# Shaping a nanobody interface against a MarR family regulator

The starting design was a 123-residue nanobody (VHH) set against a bacterial DNA-binding transcriptional regulator of the MarR family. All structures and binding effects described here were computed, and none was tested by experiment.

Target sequence: MSAPSRIGEVMALDRLVHEPARLLILAVLANAKEVEFGFLEQVSGLSKGNLSSHMSKLEAGGLIEVKKSFRGKRPLTELRITTAGRKALADYRQRLAAVMQELPDTPATRKS

Starting design: EVQLVESGGGVVQPGGSLRLSCAASGFTISTYILYWYRQAAGIERELIASINTEGTTYYVDSVKGRFTISRDNSENTMYLQMNSLRAEDTGLYYCTAKDPKKGWDDDEGAAYWGQGTLVTVSS

Folding the sequences together gives this model.
Amino acid sequence: MSAPSRIGEVMALDRLVHEPARLLILAVLANAKEVEFGFLEQVSGLSKGNLSSHMSKLEAGGLIEVKKSFRGKRPLTELRITTAGRKALADYRQRLAAVMQELPDTPATRKS
Amino acid sequence: EVQLVESGGGVVQPGGSLRLSCAASGFTISTYILYWYRQAAGIERELIASINTEGTTYYVDSVKGRFTISRDNSENTMYLQMNSLRAEDTGLYYCTAKDPKKGWDDDEGAAYWGQGTLVTVSS
Repeated sequence: MSAPSRIGEVMALDRLVHEPARLLILAVLANAKEVEFGFLEQVSGLSKGNLSSHMSKLEAGGLIEVKKSFRGKRPLTELRITTAGRKALADYRQRLAAVMQELPDTPATRKS
Repeated sequence: EVQLVESGGGVVQPGGSLRLSCAASGFTISTYILYWYRQAAGIERELIASINTEGTTYYVDSVKGRFTISRDNSENTMYLQMNSLRAEDTGLYYCTAKDPKKGWDDDEGAAYWGQGTLVTVSS
């Protein structure tokens, strides 16, 4: 029926992006100009440590940038998706969509 | 004066190894995010490895397991150990440093770049 297996293409999805927490972070940032760490904590439901760990991986991968500053005397951490992050998310979306197109339609229900 | 100088490039056979160095002057690398980029002919510069201020590393899939990024804060130098080199690794290798406290990457003076060192992998 099909050409060589598409399962291997699932494994070729960008692992930096293909992680629920990091995908959520990228998706939120792609729809905003700048986002505060506290907002991401609120909408993700992730613990501060877990969120920080995923941020660090995305930052190292160049997909986001993190700005540490102050609002008055209070520390402020803001995040922004980079051009590379937007491209990685777009490439991920395109590859995932292609994989999904290769999945079979729901088979007809068998009676007996 | 801030400067990043790459060295260690050269010609090597497939399967060989090279170690690139990125020596920094005019600033201390310990508080910077450090990156290696590669540019092959006709292709945009690509990020291949990085290490952030917390020590978290990143490798693009094509080099994962073959390349190792490291920093030596006492020598103010970053390294890229490249093993099992392939023809597709041929290109100009650039190091860059970004201070996360200087604002966004597109702000003037937020990132520093080296001039590049050429790596050629040929039989």

The nanobody sat across two patches. At a target helix, its CDR2 residues Ser50, Asn52, Glu54, Thr56 and Tyr58 met the stretch from Ser56 to Gly61, joined by Ile33 of CDR1 and Leu47 of the framework. At the target's strands, CDR3 laid Trp104 across the surface, placed Asp105 beside target Glu65 and paired Asp106 with target Arg80 in a salt bridge. Each round mutated the template, meaning the best design so far.

## Round 1: S50Q

Ser50 in CDR2 hydrogen-bonded to the backbone of target Ala60. Next to the template, the S50Q variant was predicted to bind worse. It could not be placed reliably, but glutamine was probably too long for a site where serine already reached the helix.

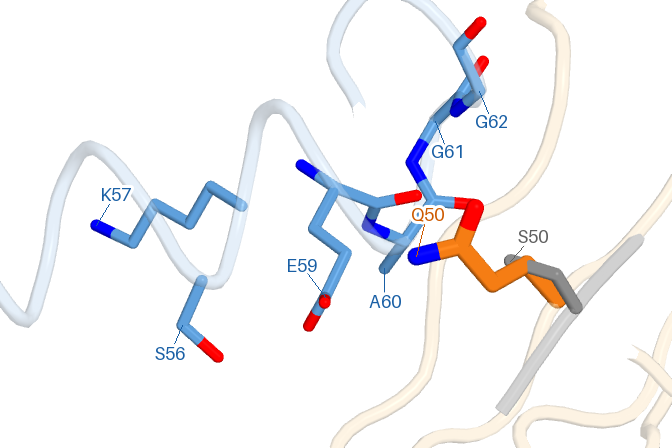
S50Q overlaid on the template's pose, with the old side chain gray, the new one orange and target residues, including Ala60 and Gly61, blue. Dashes in these pictures mark polar contacts in a single prediction; the text follows the consensus of the predictions, so the two can differ.

## Round 2: W104V

Trp104 in CDR3 hydrogen-bonded to target Glu34 and lay against Glu65, Lys67 and Glu78 through Arg80. W104V was a predicted loss for binding. The variant's pose was uncertain, though a small valine could hardly have covered the surface spanned by the indole ring.

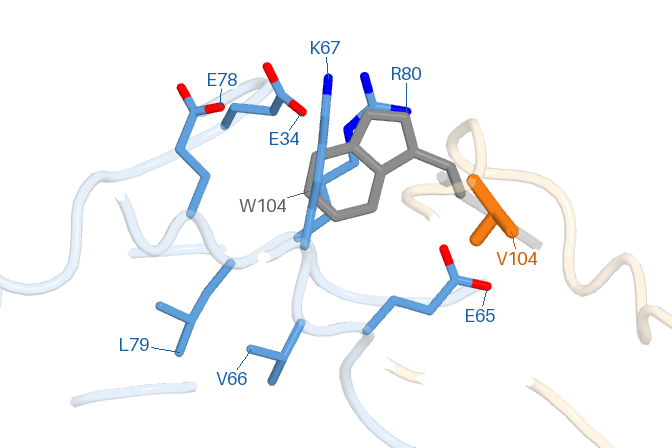
W104V with target Glu34, Glu65, Lys67 and Arg80.

## Round 3: E54N

Glu54 in CDR2 formed a hydrogen bond with target Ser56. Here E54N lowered predicted binding. No dependable structure emerged. Asparagine can also form hydrogen bonds, so glutamate's reach or charge may have mattered.

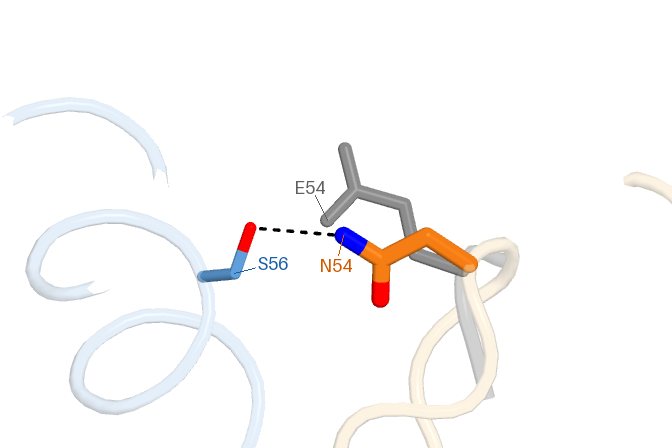
E54N with target Ser56.

## Round 4: N52R

Asn52 in CDR2 hydrogen-bonded to target Ser56 and Glu59 and touched Ala60. In modeled binding, the N52R variant was impaired. Its contacts were unresolved. Although arginine could in principle pair with target Glu59, it may have been too bulky so close to the helix.

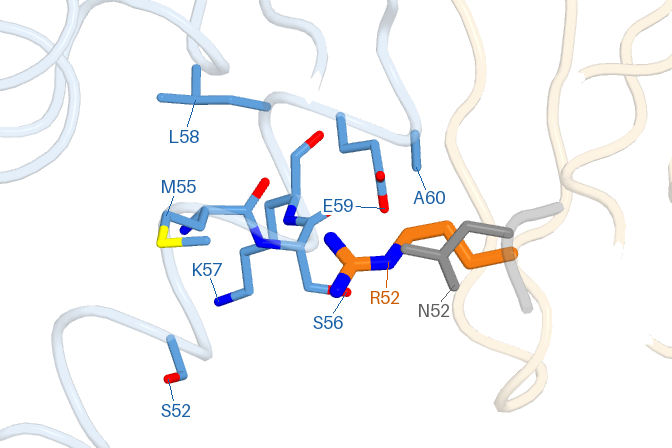
N52R overlaid on the template's pose, with target Ser56, Glu59 and Ala60.

## Round 5: K98N

Lys98 in CDR3 only grazed target Glu65 and Val66. Compared with the template, the K98N variant was expected to bind less well. The model settled on no clear arrangement, but removing a positive charge near target Glu65 was a plausible cost.

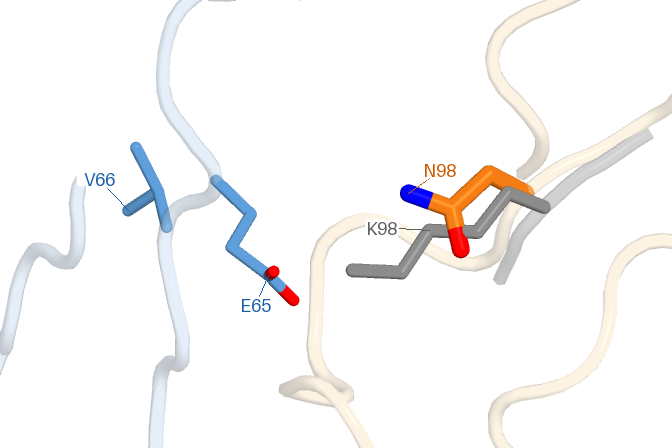
K98N overlaid on the template's pose, with target Glu65 and Val66.

## Round 6: T57W

Thr57 in CDR2 made only glancing contact with target Ala60. T57W was a predicted gain for binding, and the variant became the template. Tryptophan touched Ala60 just as lightly, so the contacts did not explain the improvement.

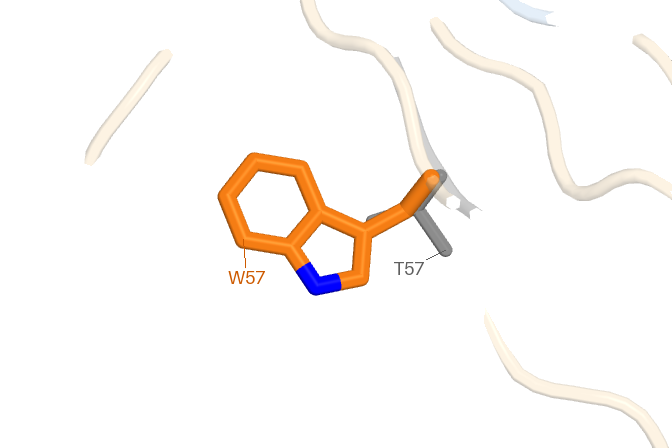
T57W, with no target residue near enough to be drawn.

## Round 7: Y58Q

Tyr58 in CDR2 rested against target Leu16, in a loop, and Ala60 and Gly61, in the helix. Here Y58Q sharply lowered computed binding. No trustworthy pose was found. A flexible, polar glutamine was probably a poor replacement for a flat ring on this largely nonpolar patch.

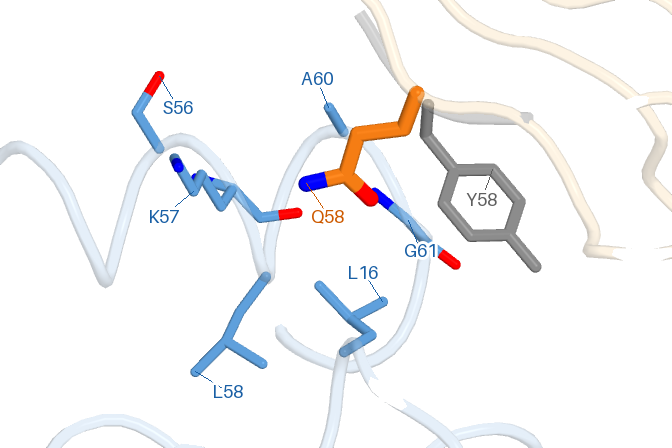
Y58Q overlaid on the template's pose, with target Leu16, Ala60 and Gly61.

## Round 8: Y58V

Y58V put a small hydrophobic side chain where the binder's tyrosine had covered target Leu16, Ala60 and Gly61. In predicted binding, the variant was severely impaired. Its placement was unclear, but the result suggested that hydrophobicity without the ring's reach was insufficient.

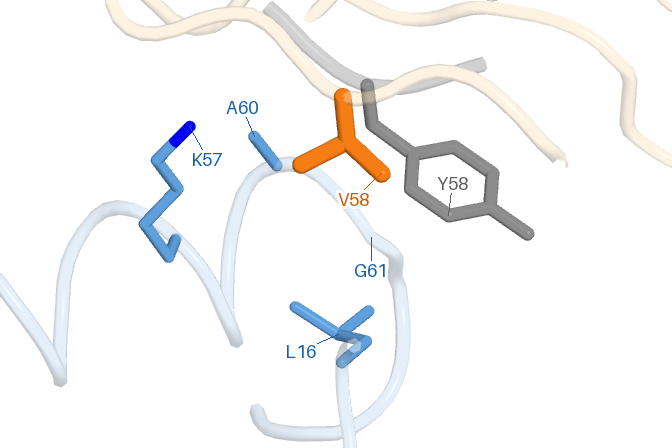
Y58V with target Leu16, Ala60 and Gly61.

## Round 9: T56N

The binder's Thr56, in CDR2, hydrogen-bonded to target Ser56 and leaned on target Lys57. Next to the template, the T56N variant bound worse in the prediction. Its contacts could not be assigned. Asparagine remained polar but lacked threonine's methyl group and compact branching, which may have suited the helix surface.

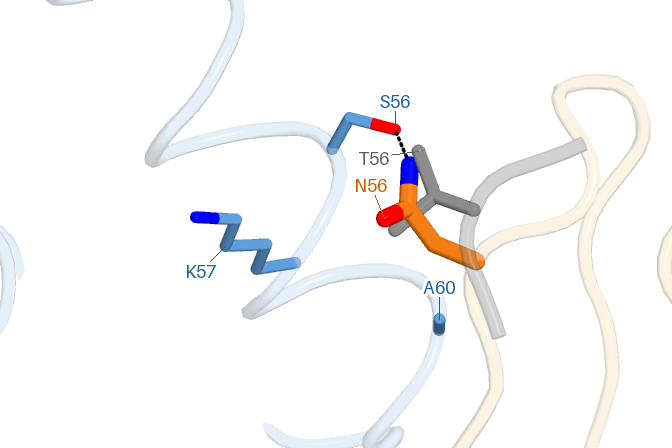
T56N with target Ser56, Lys57 and Ala60.

## Round 10: Y58K

Y58K exchanged the binder's ring over target Leu16, Ala60 and Gly61 for a long, charged chain. The mutation was a large loss for modeled binding. With no reliable pose, the likely explanation was lost ring packing, perhaps compounded by placing a charge on a nonpolar surface.

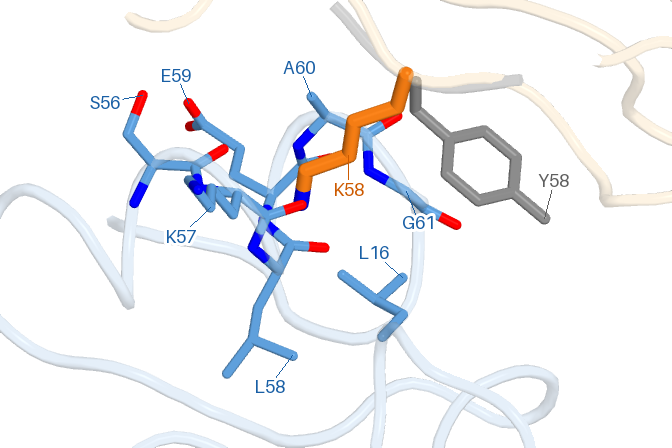
Y58K overlaid on the template's pose, with target Leu16, Lys57, Ala60 and Gly61.

## Round 11: K98F

In the current template, the binder's Lys98 formed a salt bridge with target Glu65. Here K98F greatly lowered predicted binding. The variant's geometry remained uncertain. Neither phenylalanine nor the earlier asparagine could pair with a carboxylate, which pointed to charge as lysine's useful property.

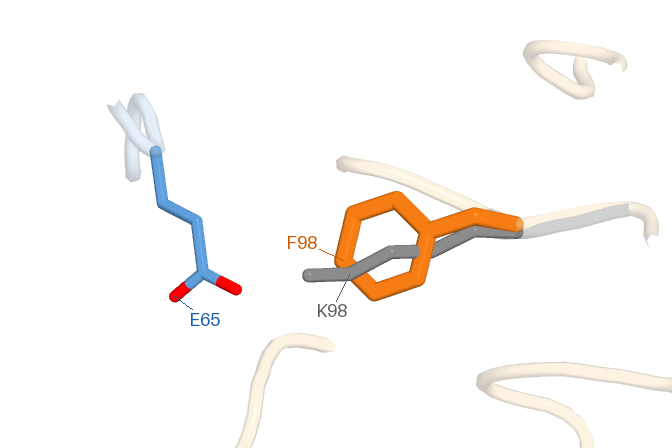
K98F overlaid on the template's pose, with target Glu65.

## Round 12: W104N

The binder's Trp104 now spanned target Glu34, Glu65 through Lys67 and Glu78 through Arg80, hydrogen-bonding to Glu34 and, through its own backbone, to Arg80. In computed binding, the W104N variant was heavily impaired. It had no well-defined pose. Polar asparagine and nonpolar valine had both fallen short, suggesting that the site called for a broad side chain.

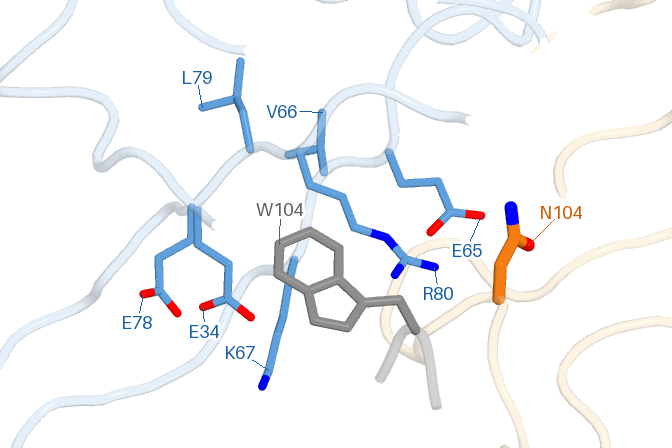
W104N overlaid on the template's pose, with target Glu34, Lys67, Glu78 and Arg80.

## Round 13: Y58R

Y58R replaced the binder's tyrosine at target Leu16, Ala60 and Gly61 with arginine. Relative to the template, the variant was predicted to bind far worse. Its position could not be established. Arginine ends in a flat group, but one that is charged and flexibly tethered, and it apparently could not stand in for the ring.

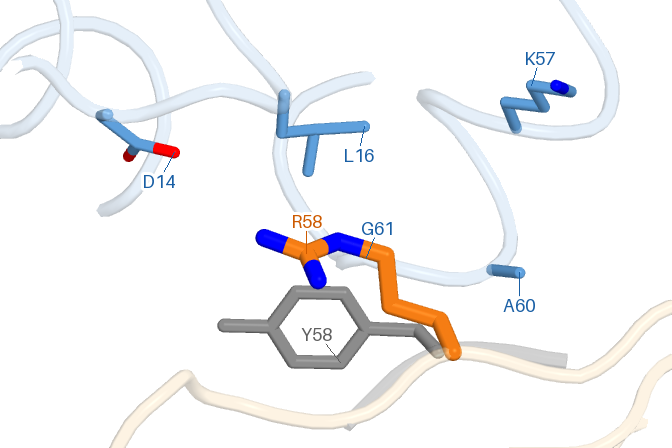
Y58R overlaid on the template's pose, with target Asp14, Leu16, Ala60 and Gly61.

## Round 14: K101S

Lys101 in CDR3 had no consistent contact with the target. K101S was a gain for predicted binding and joined T57W in the template. Serine merely brushed target Lys68. Removing a positive charge near that lysine may have eased repulsion, although so light a contact left the cause uncertain.

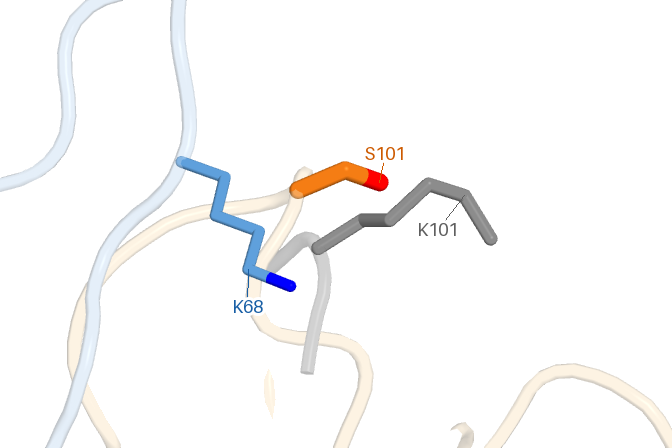
K101S with target Lys68.

## Round 15: Y58M

The binder's Tyr58 still lay over target Leu16, Ala60 and Gly61. Here Y58M lowered modeled binding steeply. The complex could not be modeled with confidence. Since methionine is sizable, uncharged and hydrophobic, the result strengthened the inference that tyrosine's rigid aromatic shape mattered.

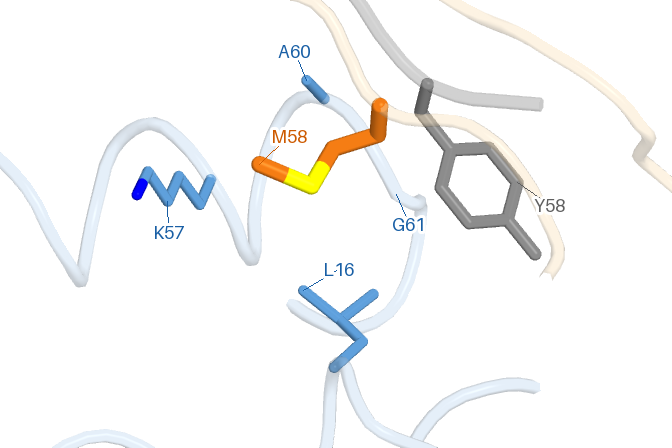
Y58M with target Leu16, Ala60 and Gly61.

## Round 16: D105P

Asp105 in CDR3 pressed against target Glu65, bringing two negative charges together. In predicted binding, the D105P variant was greatly improved, and it became the template.

Proline kept the contact with Glu65 without the charge, which probably relieved repulsion, and its ring may also have stiffened the loop. Elsewhere, the binder's Ser50 gained packing against target Ala60, as did its Pro100 against target Val66, while its Asn52 lost the hydrogen bonds to target Ser56 and Glu59. The benefit may therefore have included a wider resettling of the interface.

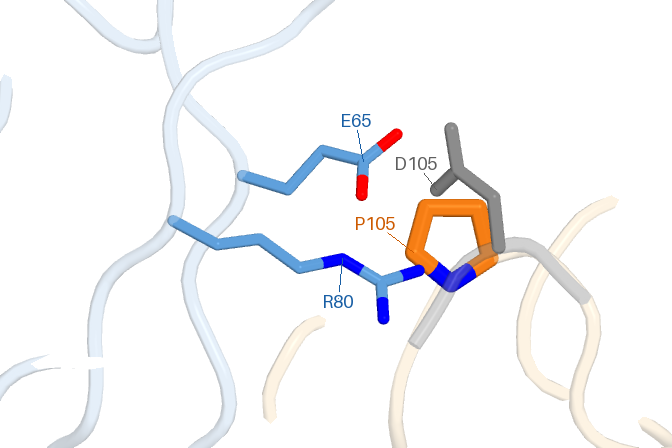
D105P with target Glu65 and Arg80.

## Round 17: P100W

Pro100 in CDR3 nestled against target Val66 and Lys68 and shared a backbone-to-backbone hydrogen bond with Lys68. Next to the template, the P100W variant was expected to bind far worse. No convincing pose emerged. Tryptophan's bulk, or the loss of proline's constraint, may have disturbed the loop's fit along the strand.

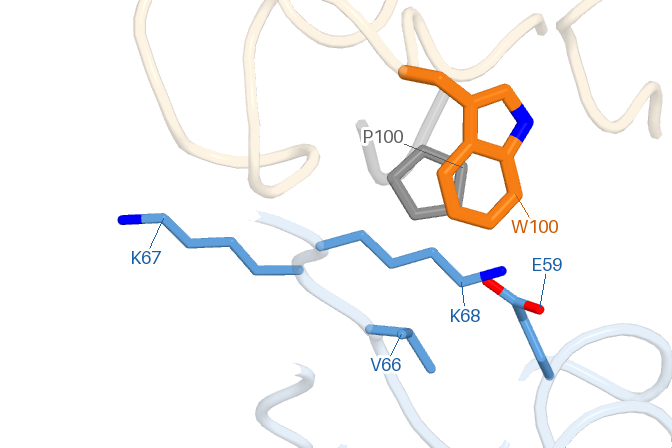
P100W overlaid on the template's pose, with target Val66 and Lys68.

## Round 18: P100D

P100D put a small acidic residue in place of the same binder proline at target Val66 and Lys68. The mutation was a large predicted loss for binding. Aspartate lost the strand contacts and sat near the like charge of target Glu59. Repulsion probably contributed, but the tryptophan result suggested that proline's own shape mattered too.

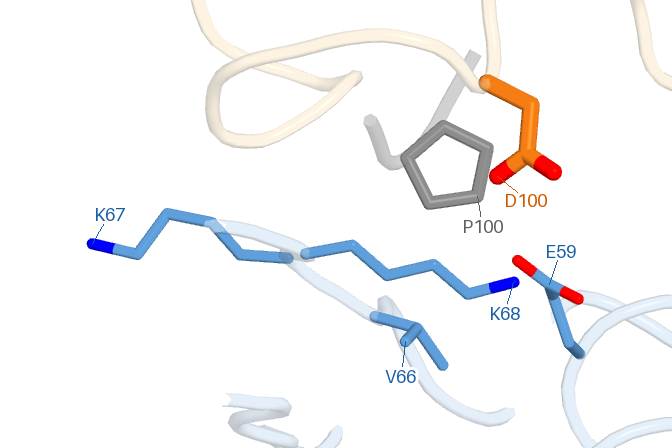
P100D with target Glu59, Val66 and Lys68.

## Round 19: Y35W

Tyr35 in CDR1 hydrogen-bonded to the backbone of target Glu59. Here Y35W strongly lowered computed binding. Tryptophan lay against target Ala60 and Gly62 but lacked that bond. The new packing apparently could not compensate for a well-placed hydroxyl group.

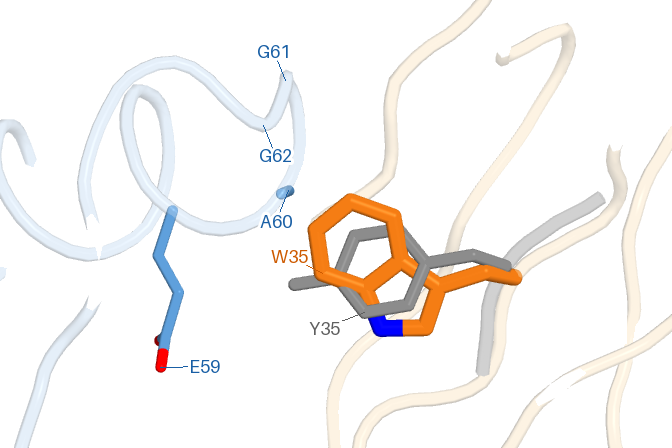
Y35W with target Glu59, Ala60 and Gly62.

## The final design and what the target favored

The best design carried T57W+K101S+D105P. It was predicted to bind far better than the start, and its interface was modeled with confidence.

Final design: EVQLVESGGGVVQPGGSLRLSCAASGFTISTYILYWYRQAAGIERELIASINTEGTWYYVDSVKGRFTISRDNSENTMYLQMNSLRAEDTGLYYCTAKDPSKGWPDDEGAAYWGQGTLVTVSS

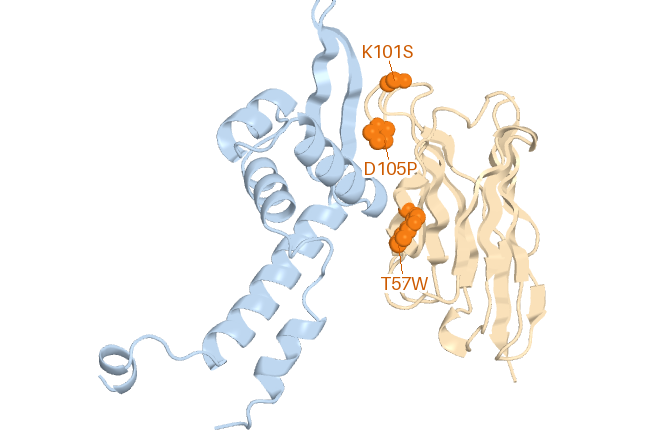
The final complex, with the target pale blue, the binder pale orange and the side chains of T57W+K101S+D105P as orange spheres.

At the target helix, the predictions favored a binder with tyrosine at 58 to cover target Leu16, Ala60 and Gly61, and with the hydroxyl groups of Tyr35 and a compact Ser50 to reach the backbone. The binder's Ile33 and Leu47 added packing but were never varied. Its Asn52, Glu54 and Thr56 each outperformed the one alternative tried, although they were not among the final design's main contacts.

At the strands, the predictions favored a broad tryptophan at binder position 104, flanked by prolines at 100 and 105, while the unvaried Asp106 paired with target Arg80. Around this core, they preferred lysine at 98, serine at 101 and, for no evident structural reason, tryptophan at 57.

The predictions argued against replacing the binder's rings at 58 and 104 with nonaromatic side chains, enlarging its residues at 35, 50, 52 and 100, or placing acidic side chains beside target Glu59 and Glu65.